The target is the ethyl tert-butyl ether degradation protein EthD from Microbacteriaceae.

Target sequence: MNAGVPTGEVIIAFLNAVEGKEDEFNQWYTEQHLPEVVRLDGILAARRYALPAALRGHLPYSYATIYEIEGSAAEAMQRIHTAEYESHSDALDVSSMLMSPFEPFGVAVLPR

Starting minibinder sequence: KKIISKEEFEKLMEEVKASPDAFTFEYKGFASVKYRDKDGNVKNYFIKWDEDDPSEYYLYPPRA

All structures and effects on binding described here are computed rather than measured.

In the first round, introducing F23L, F25A and F46L into the binder sharply lowers its predicted affinity. In the starting design, F23 and F25 on the second strand rest against target L98 and target A74 and P101, respectively, while F46 on the fourth strand meets target H81. The variant cannot be placed reliably on the target, perhaps because all three side chains offer less nonpolar surface. The starting design remains the incumbent.

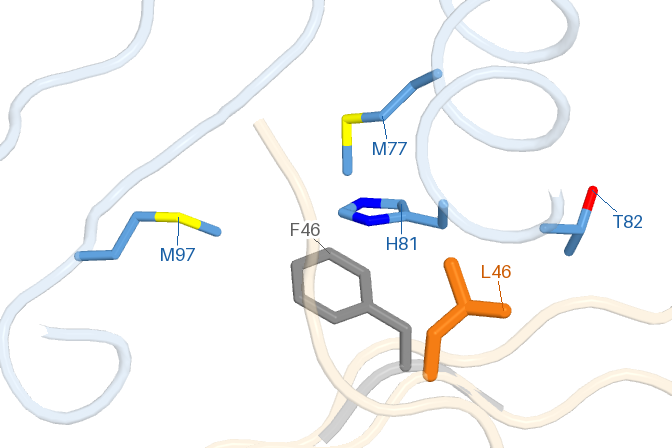
F46L near target M77, H81, T82 and M97, with the old side chain gray, the new one orange and target residues blue. Here and below, any dashes link polar atoms that lie close in one sampled model; the description keeps to bonds found in a majority of the models.

With F25K and K48L, the binder appears to bind less tightly in the model, and both are discarded. The first puts a charge where a ring covered target A74 and P101; the second shortens the fourth-strand side chain lying against target Q78. Either could be unfavorable, but no dependable pose emerges to distinguish them.

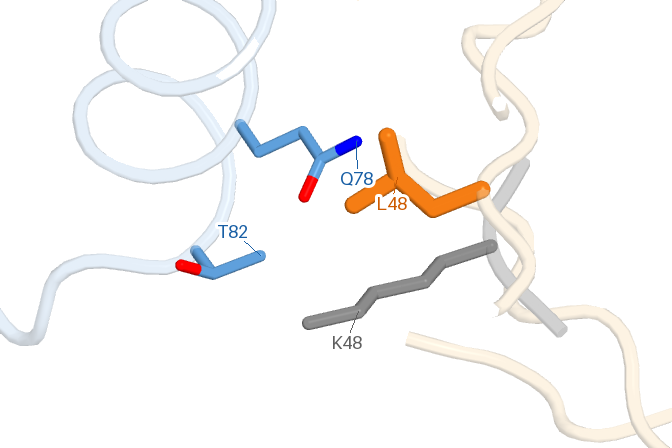
K48L beside target Q78 and T82.

F30I, N44L and Y60Q are predicted to render the binder far less potent at binding than the incumbent. Binder F30, on the third strand, had covered target A74 and Q78, and Y60, on the fifth, target T82. Between them, N44 had hydrogen-bonded to the backbone of target V94 and M97, which a leucine side chain cannot do. The new arrangement is uncertain, and none of the three is kept.

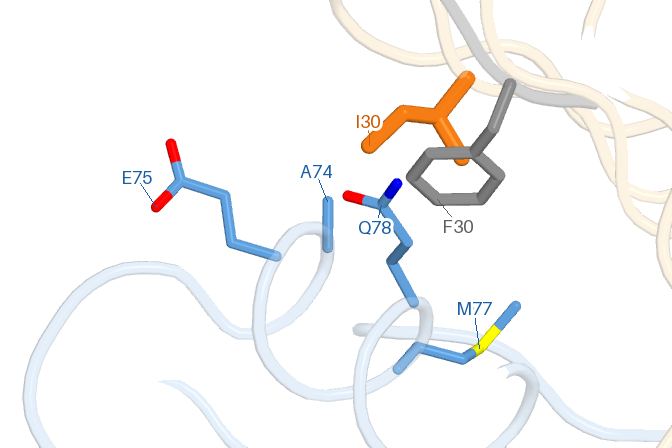
F30I among target A74, E75, M77 and Q78.

Introducing K34T and F46L greatly reduces predicted affinity, leaving the incumbent in place. Threonine is probably too short to reproduce the hydrogen bond from third-strand K34 to the backbone of target S96, and leucine lacks the flat face that F46 offered target H81. F46L has now featured in two designs without a reliable pose, though never alone.

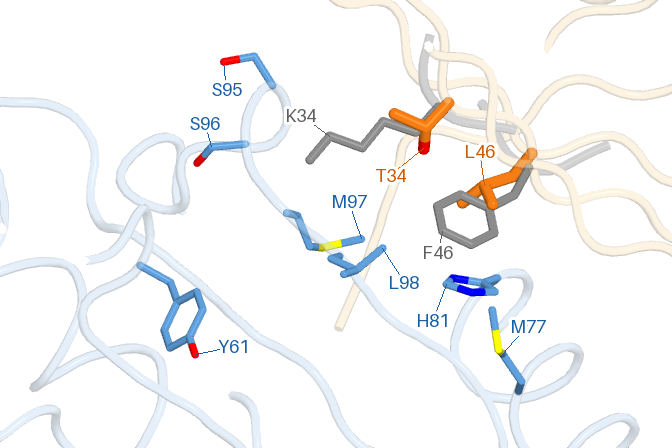
F46L and K34T with target Y61, M77, H81 and S95 to L98.

With F46R and R63K, modelled binding is much weaker, and the pair is rejected. In the binder's terminal loop, R63 had lain against target I80, H81 and Y85 and formed hydrogen bonds to H81 and the backbone of A83. Lysine preserves its charge, whereas arginine at position 46 brings a new charge to the contact with target H81. The latter is the more drastic change, although the pose is too uncertain to assign a cause.

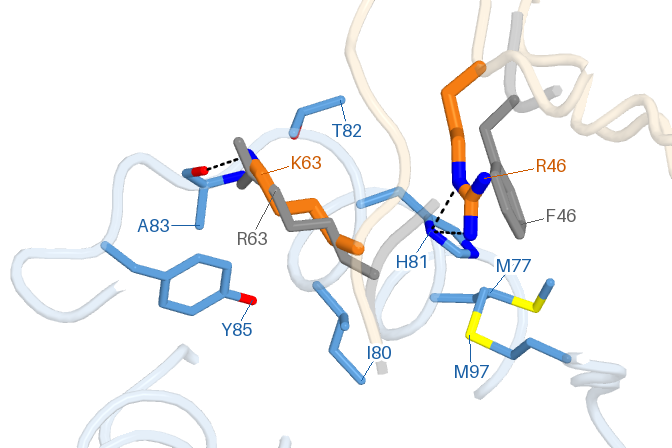
R63K and F46R near target M77, I80 to A83, Y85 and M97.

F25R, Y60L and A64L are likewise expected to make the binder far less potent, and are dropped. The terminal A64 had nestled against target L15 and M97, with its backbone hydrogen-bonded to target Y29 and Y67. Leucine may crowd that site, but the rings facing target A74, P101 and T82 are also gone, and no convincing complex is obtained.

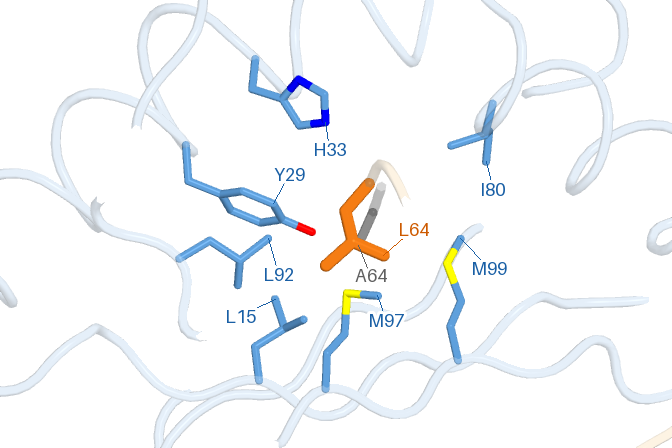
A64L among target L15, Y29, H33, I80, L92, M97 and M99.

Introducing F23Q and R63K leaves predicted affinity about the same, so the incumbent stands. Binder Q23 only grazes target L98, suggesting that the ring there is dispensable. K63 loses the bond to target A83 but retains the contacts with I80, H81 and Y85, including its backbone bond to H81. This tolerance points toward F46R as the likelier problem in the fifth round.

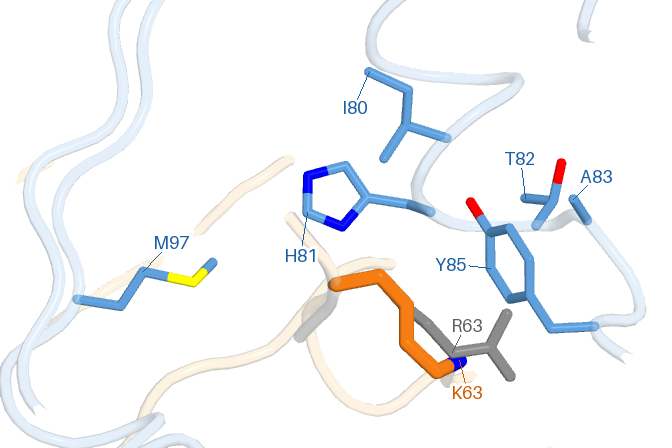
R63K beside target I80 to A83, Y85 and M97.

With F30I, F46E and P62M, the binder appears far weaker in the model, and all three are abandoned. The rings facing target A74, Q78 and H81 give way to a branched side chain and an acid. Methionine also removes the rigidity of P62, which sat against target V94 and M97 and may help shape the terminal loop. Without a trustworthy pose, these explanations remain conjectures.

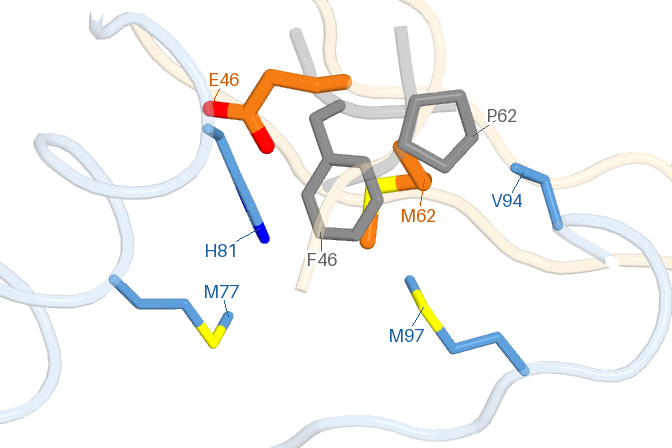
P62M and F46E near target M77, H81, V94 and M97.

F25I, N44T and F46Q may render the binder less potent than the incumbent, according to the prediction, and are not retained. Isoleucine keeps position 25 nonpolar, but the shorter threonine may not reach the backbone of target V94 and M97, and glutamine offers target H81 no ring. The binding geometry is again unresolved.

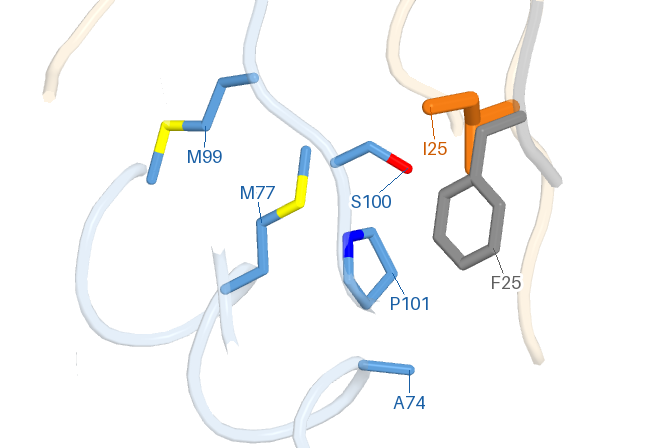
F25I near target A74, M77 and M99 to P101.

Introducing V33L, K34R and R63K raises predicted affinity, and this design becomes the incumbent. Binder R34 hydrogen-bonds to the backbone of target M97 as well as S96, and lies against M97 and L98, plausibly because its guanidinium group offers more donors than lysine. L33 makes no persistent target contact, while K63 keeps the backbone bond to target H81 and the contact with Y85. Binder N44 also gains a bond to the backbone of target S95. Since R63K was part of a neutral pair earlier, K34R is an attractive explanation, but it is not isolated.

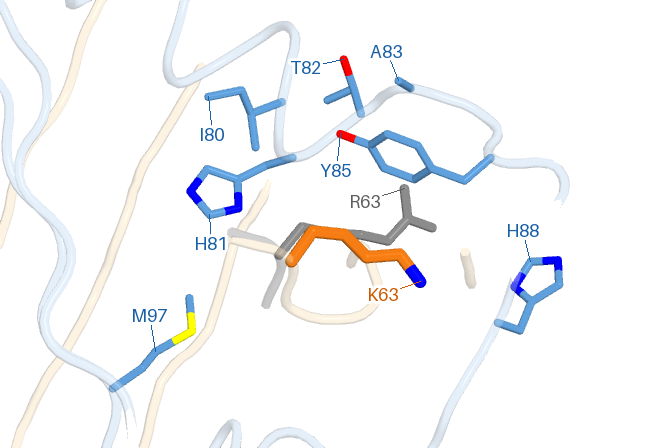
R63K with target I80 to A83, Y85, H88 and M97.

With F46S and A64V, the binder is predicted to bind less tightly, and neither is adopted. S46 hydrogen-bonds to target H81 but gives up the contact that F46 makes with target M97 in the incumbent. V64 adds packing against target Y29 and M99, yet loses its backbone bond to Y29, and binder N44 loses its bond to target S95. The new contacts apparently do not compensate for those surrendered.

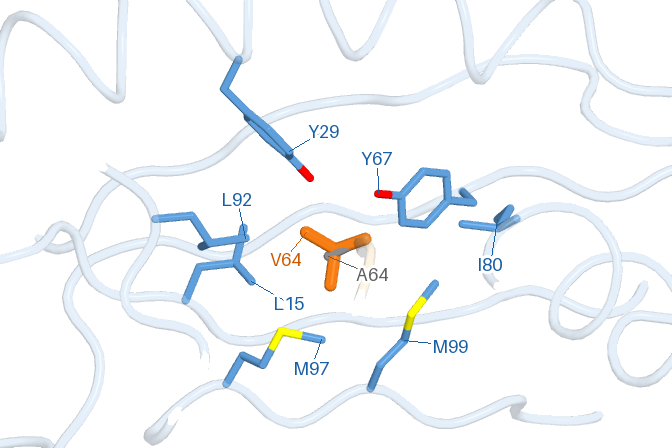
A64V among target L15, Y29, Y67, I80, L92, M97 and M99.

F25L and R34K leave the binder about as potent in the prediction, so the incumbent keeps F25 and R34. L25 touches target S100 in place of A74, M77 and P101, and K34 retains only the bond to the backbone of target S96. Meanwhile, binder Y27 reaches target P101, and binder K28 engages A74 and Q78. These neighbors may offset the losses, so neither the ring at 25 nor the arginine at 34 seems indispensable.

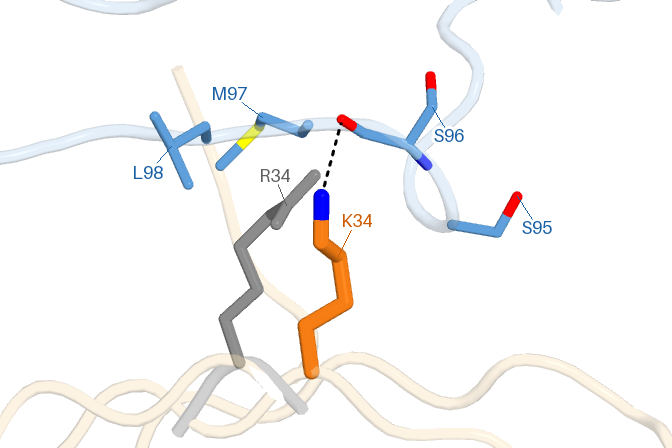
R34K beside target S95, S96, M97 and L98.

Introducing F23I, K48P and Y57F increases predicted affinity, and all three are carried forward. Binder I23 still meets target L98 but no longer S100. P48 forfeits lysine's hydrogen bond to target Q78 and only brushes Q78 and T82, while fifth-strand F57 has no steady target contact. The benefit may be indirect: as binder F25 leaves target A74 and M77, binder K28 and F30 settle against A74, and Y27 against P101.

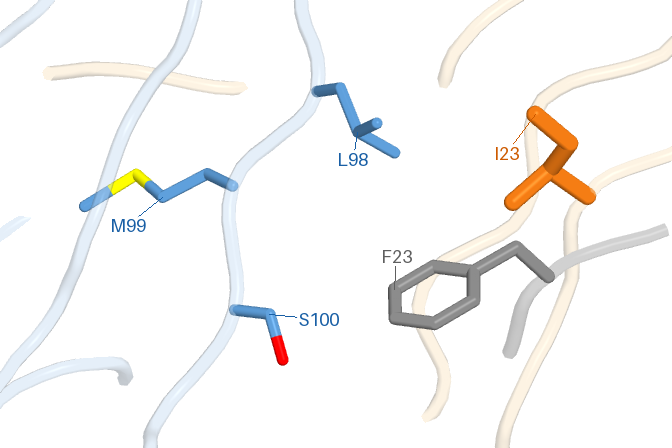
F23I next to target L98, M99 and S100.

With K1M and I47V, modelled binding is tighter, and both enter the incumbent. Neither the binder's first residue nor position 47 on its fourth strand has a lasting contact with the target, before or after substitution. The contacts do not explain this gain.

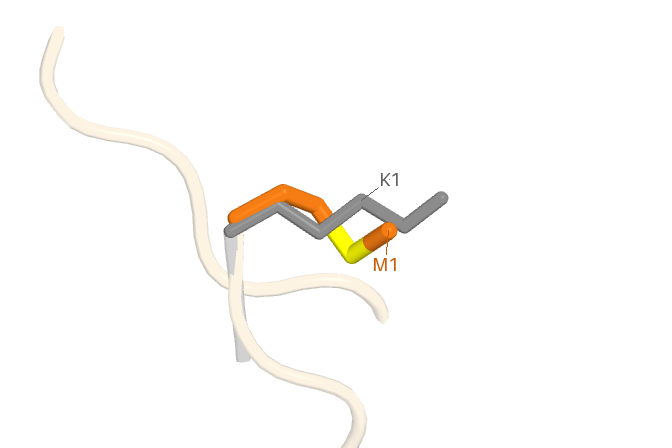
K1M, with no target residue close enough to be drawn.

G29S and F30W are predicted to make the binder much less potent, and are set aside. Binder position 29, in a loop, barely reaches target Q78 with either residue. W30 hydrogen-bonds to the backbone of target A74 and keeps the contacts with A74 and M77, but trades Q78 for P101, which binder F25 ceases to touch. The larger ring may displace its neighbor, or the loop may need glycine's flexibility.

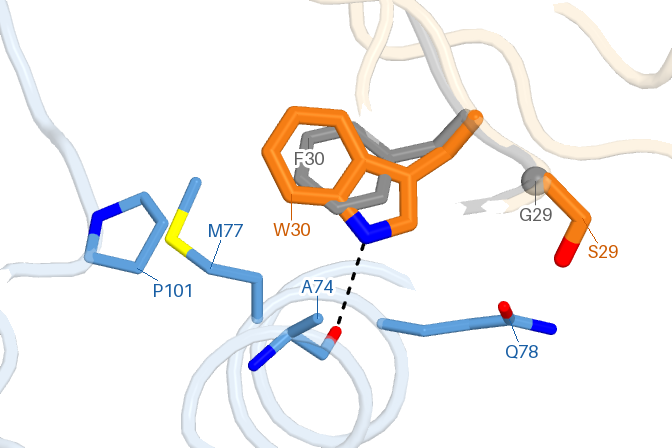
F30W and G29S near target A74, M77, Q78 and P101.

Introducing T24S and K63M improves predicted affinity, giving a new incumbent. Binder S24, on the second strand, makes no sustained target contact, like the threonine before it. M63 preserves the backbone bond to target H81 and lies against the rings of target H33 and Y85, surroundings that may suit an uncharged, flexible side chain. The adjacent binder A64 gains a backbone bond to target H33 and a contact with M99. These changes suggest a better-seated terminus, although T24S may also contribute.

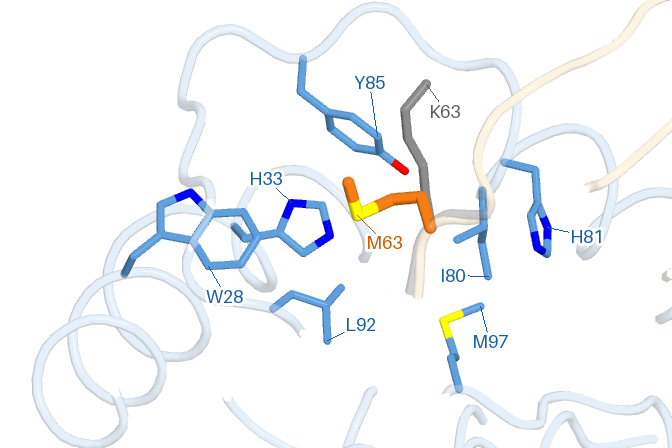
K63M among target W28, H33, I80, H81, Y85, L92 and M97.

With F46Y, Y60K and A64L, the binder appears to bind far less tightly in the model, and the incumbent is retained. Tyrosine adds a hydroxyl to the ring lying against target M77, Q78 and H81, lysine replaces the ring on target T82, and leucine adds bulk beside target L15, M97 and M99. No reliable pose shows which matters most.

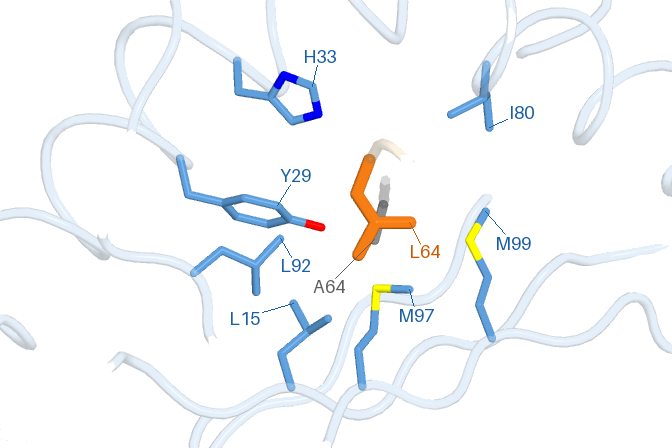
A64L with target L15, Y29, H33, I80, L92, M97 and M99.

The best design is therefore that of the sixteenth round, which carries K1M, F23I, T24S, V33L, K34R, I47V, K48P, Y57F and R63M relative to the start. It is predicted to bind far better than the starting design, with a confidently modelled interface.

Final sequence: MKIISKEEFEKLMEEVKASPDAISFEYKGFASLRYRDKDGNVKNYFVPWDEDDPSEFYLYPPMA

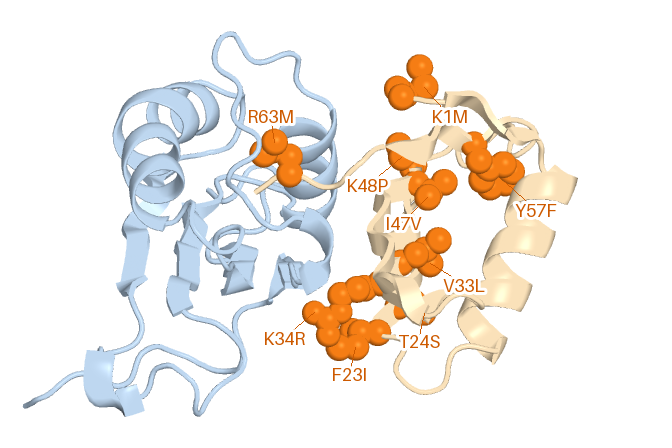
The whole final complex, with the target pale blue, the binder pale orange and side chains that differ from the start as orange spheres.

The predictions favor a binder that lays aromatic side chains along the target's helical stretch from A74 to T82: F30 against A74 and M77, F46 against M77, Q78 and H81, and Y60 against T82. Every design altering one of these fares worse, even with another aromatic residue, though always alongside other substitutions. Binder F25 and Y27 cover target P101, with Y27 also hydrogen-bonding to E103. Leucine is tolerated at 25, whereas the designs with a charge there lose predicted affinity.

The backbone of target V94 to M97 calls for hydrogen-bonding side chains, supplied by N44 and by a long basic residue at 34, whether arginine or lysine. At the binder's terminus, the predictions favor proline at 62 against target V94 and M97, methionine at 63 against H33 and Y85, and a small alanine at 64 beside L15, M97 and M99. Positions 23 and 48 allow more freedom. On this evidence, the changes to avoid are replacing the rings at 30, 46 and 60, shortening or removing the polar side chains at 34 and 44, and enlarging the terminal residue.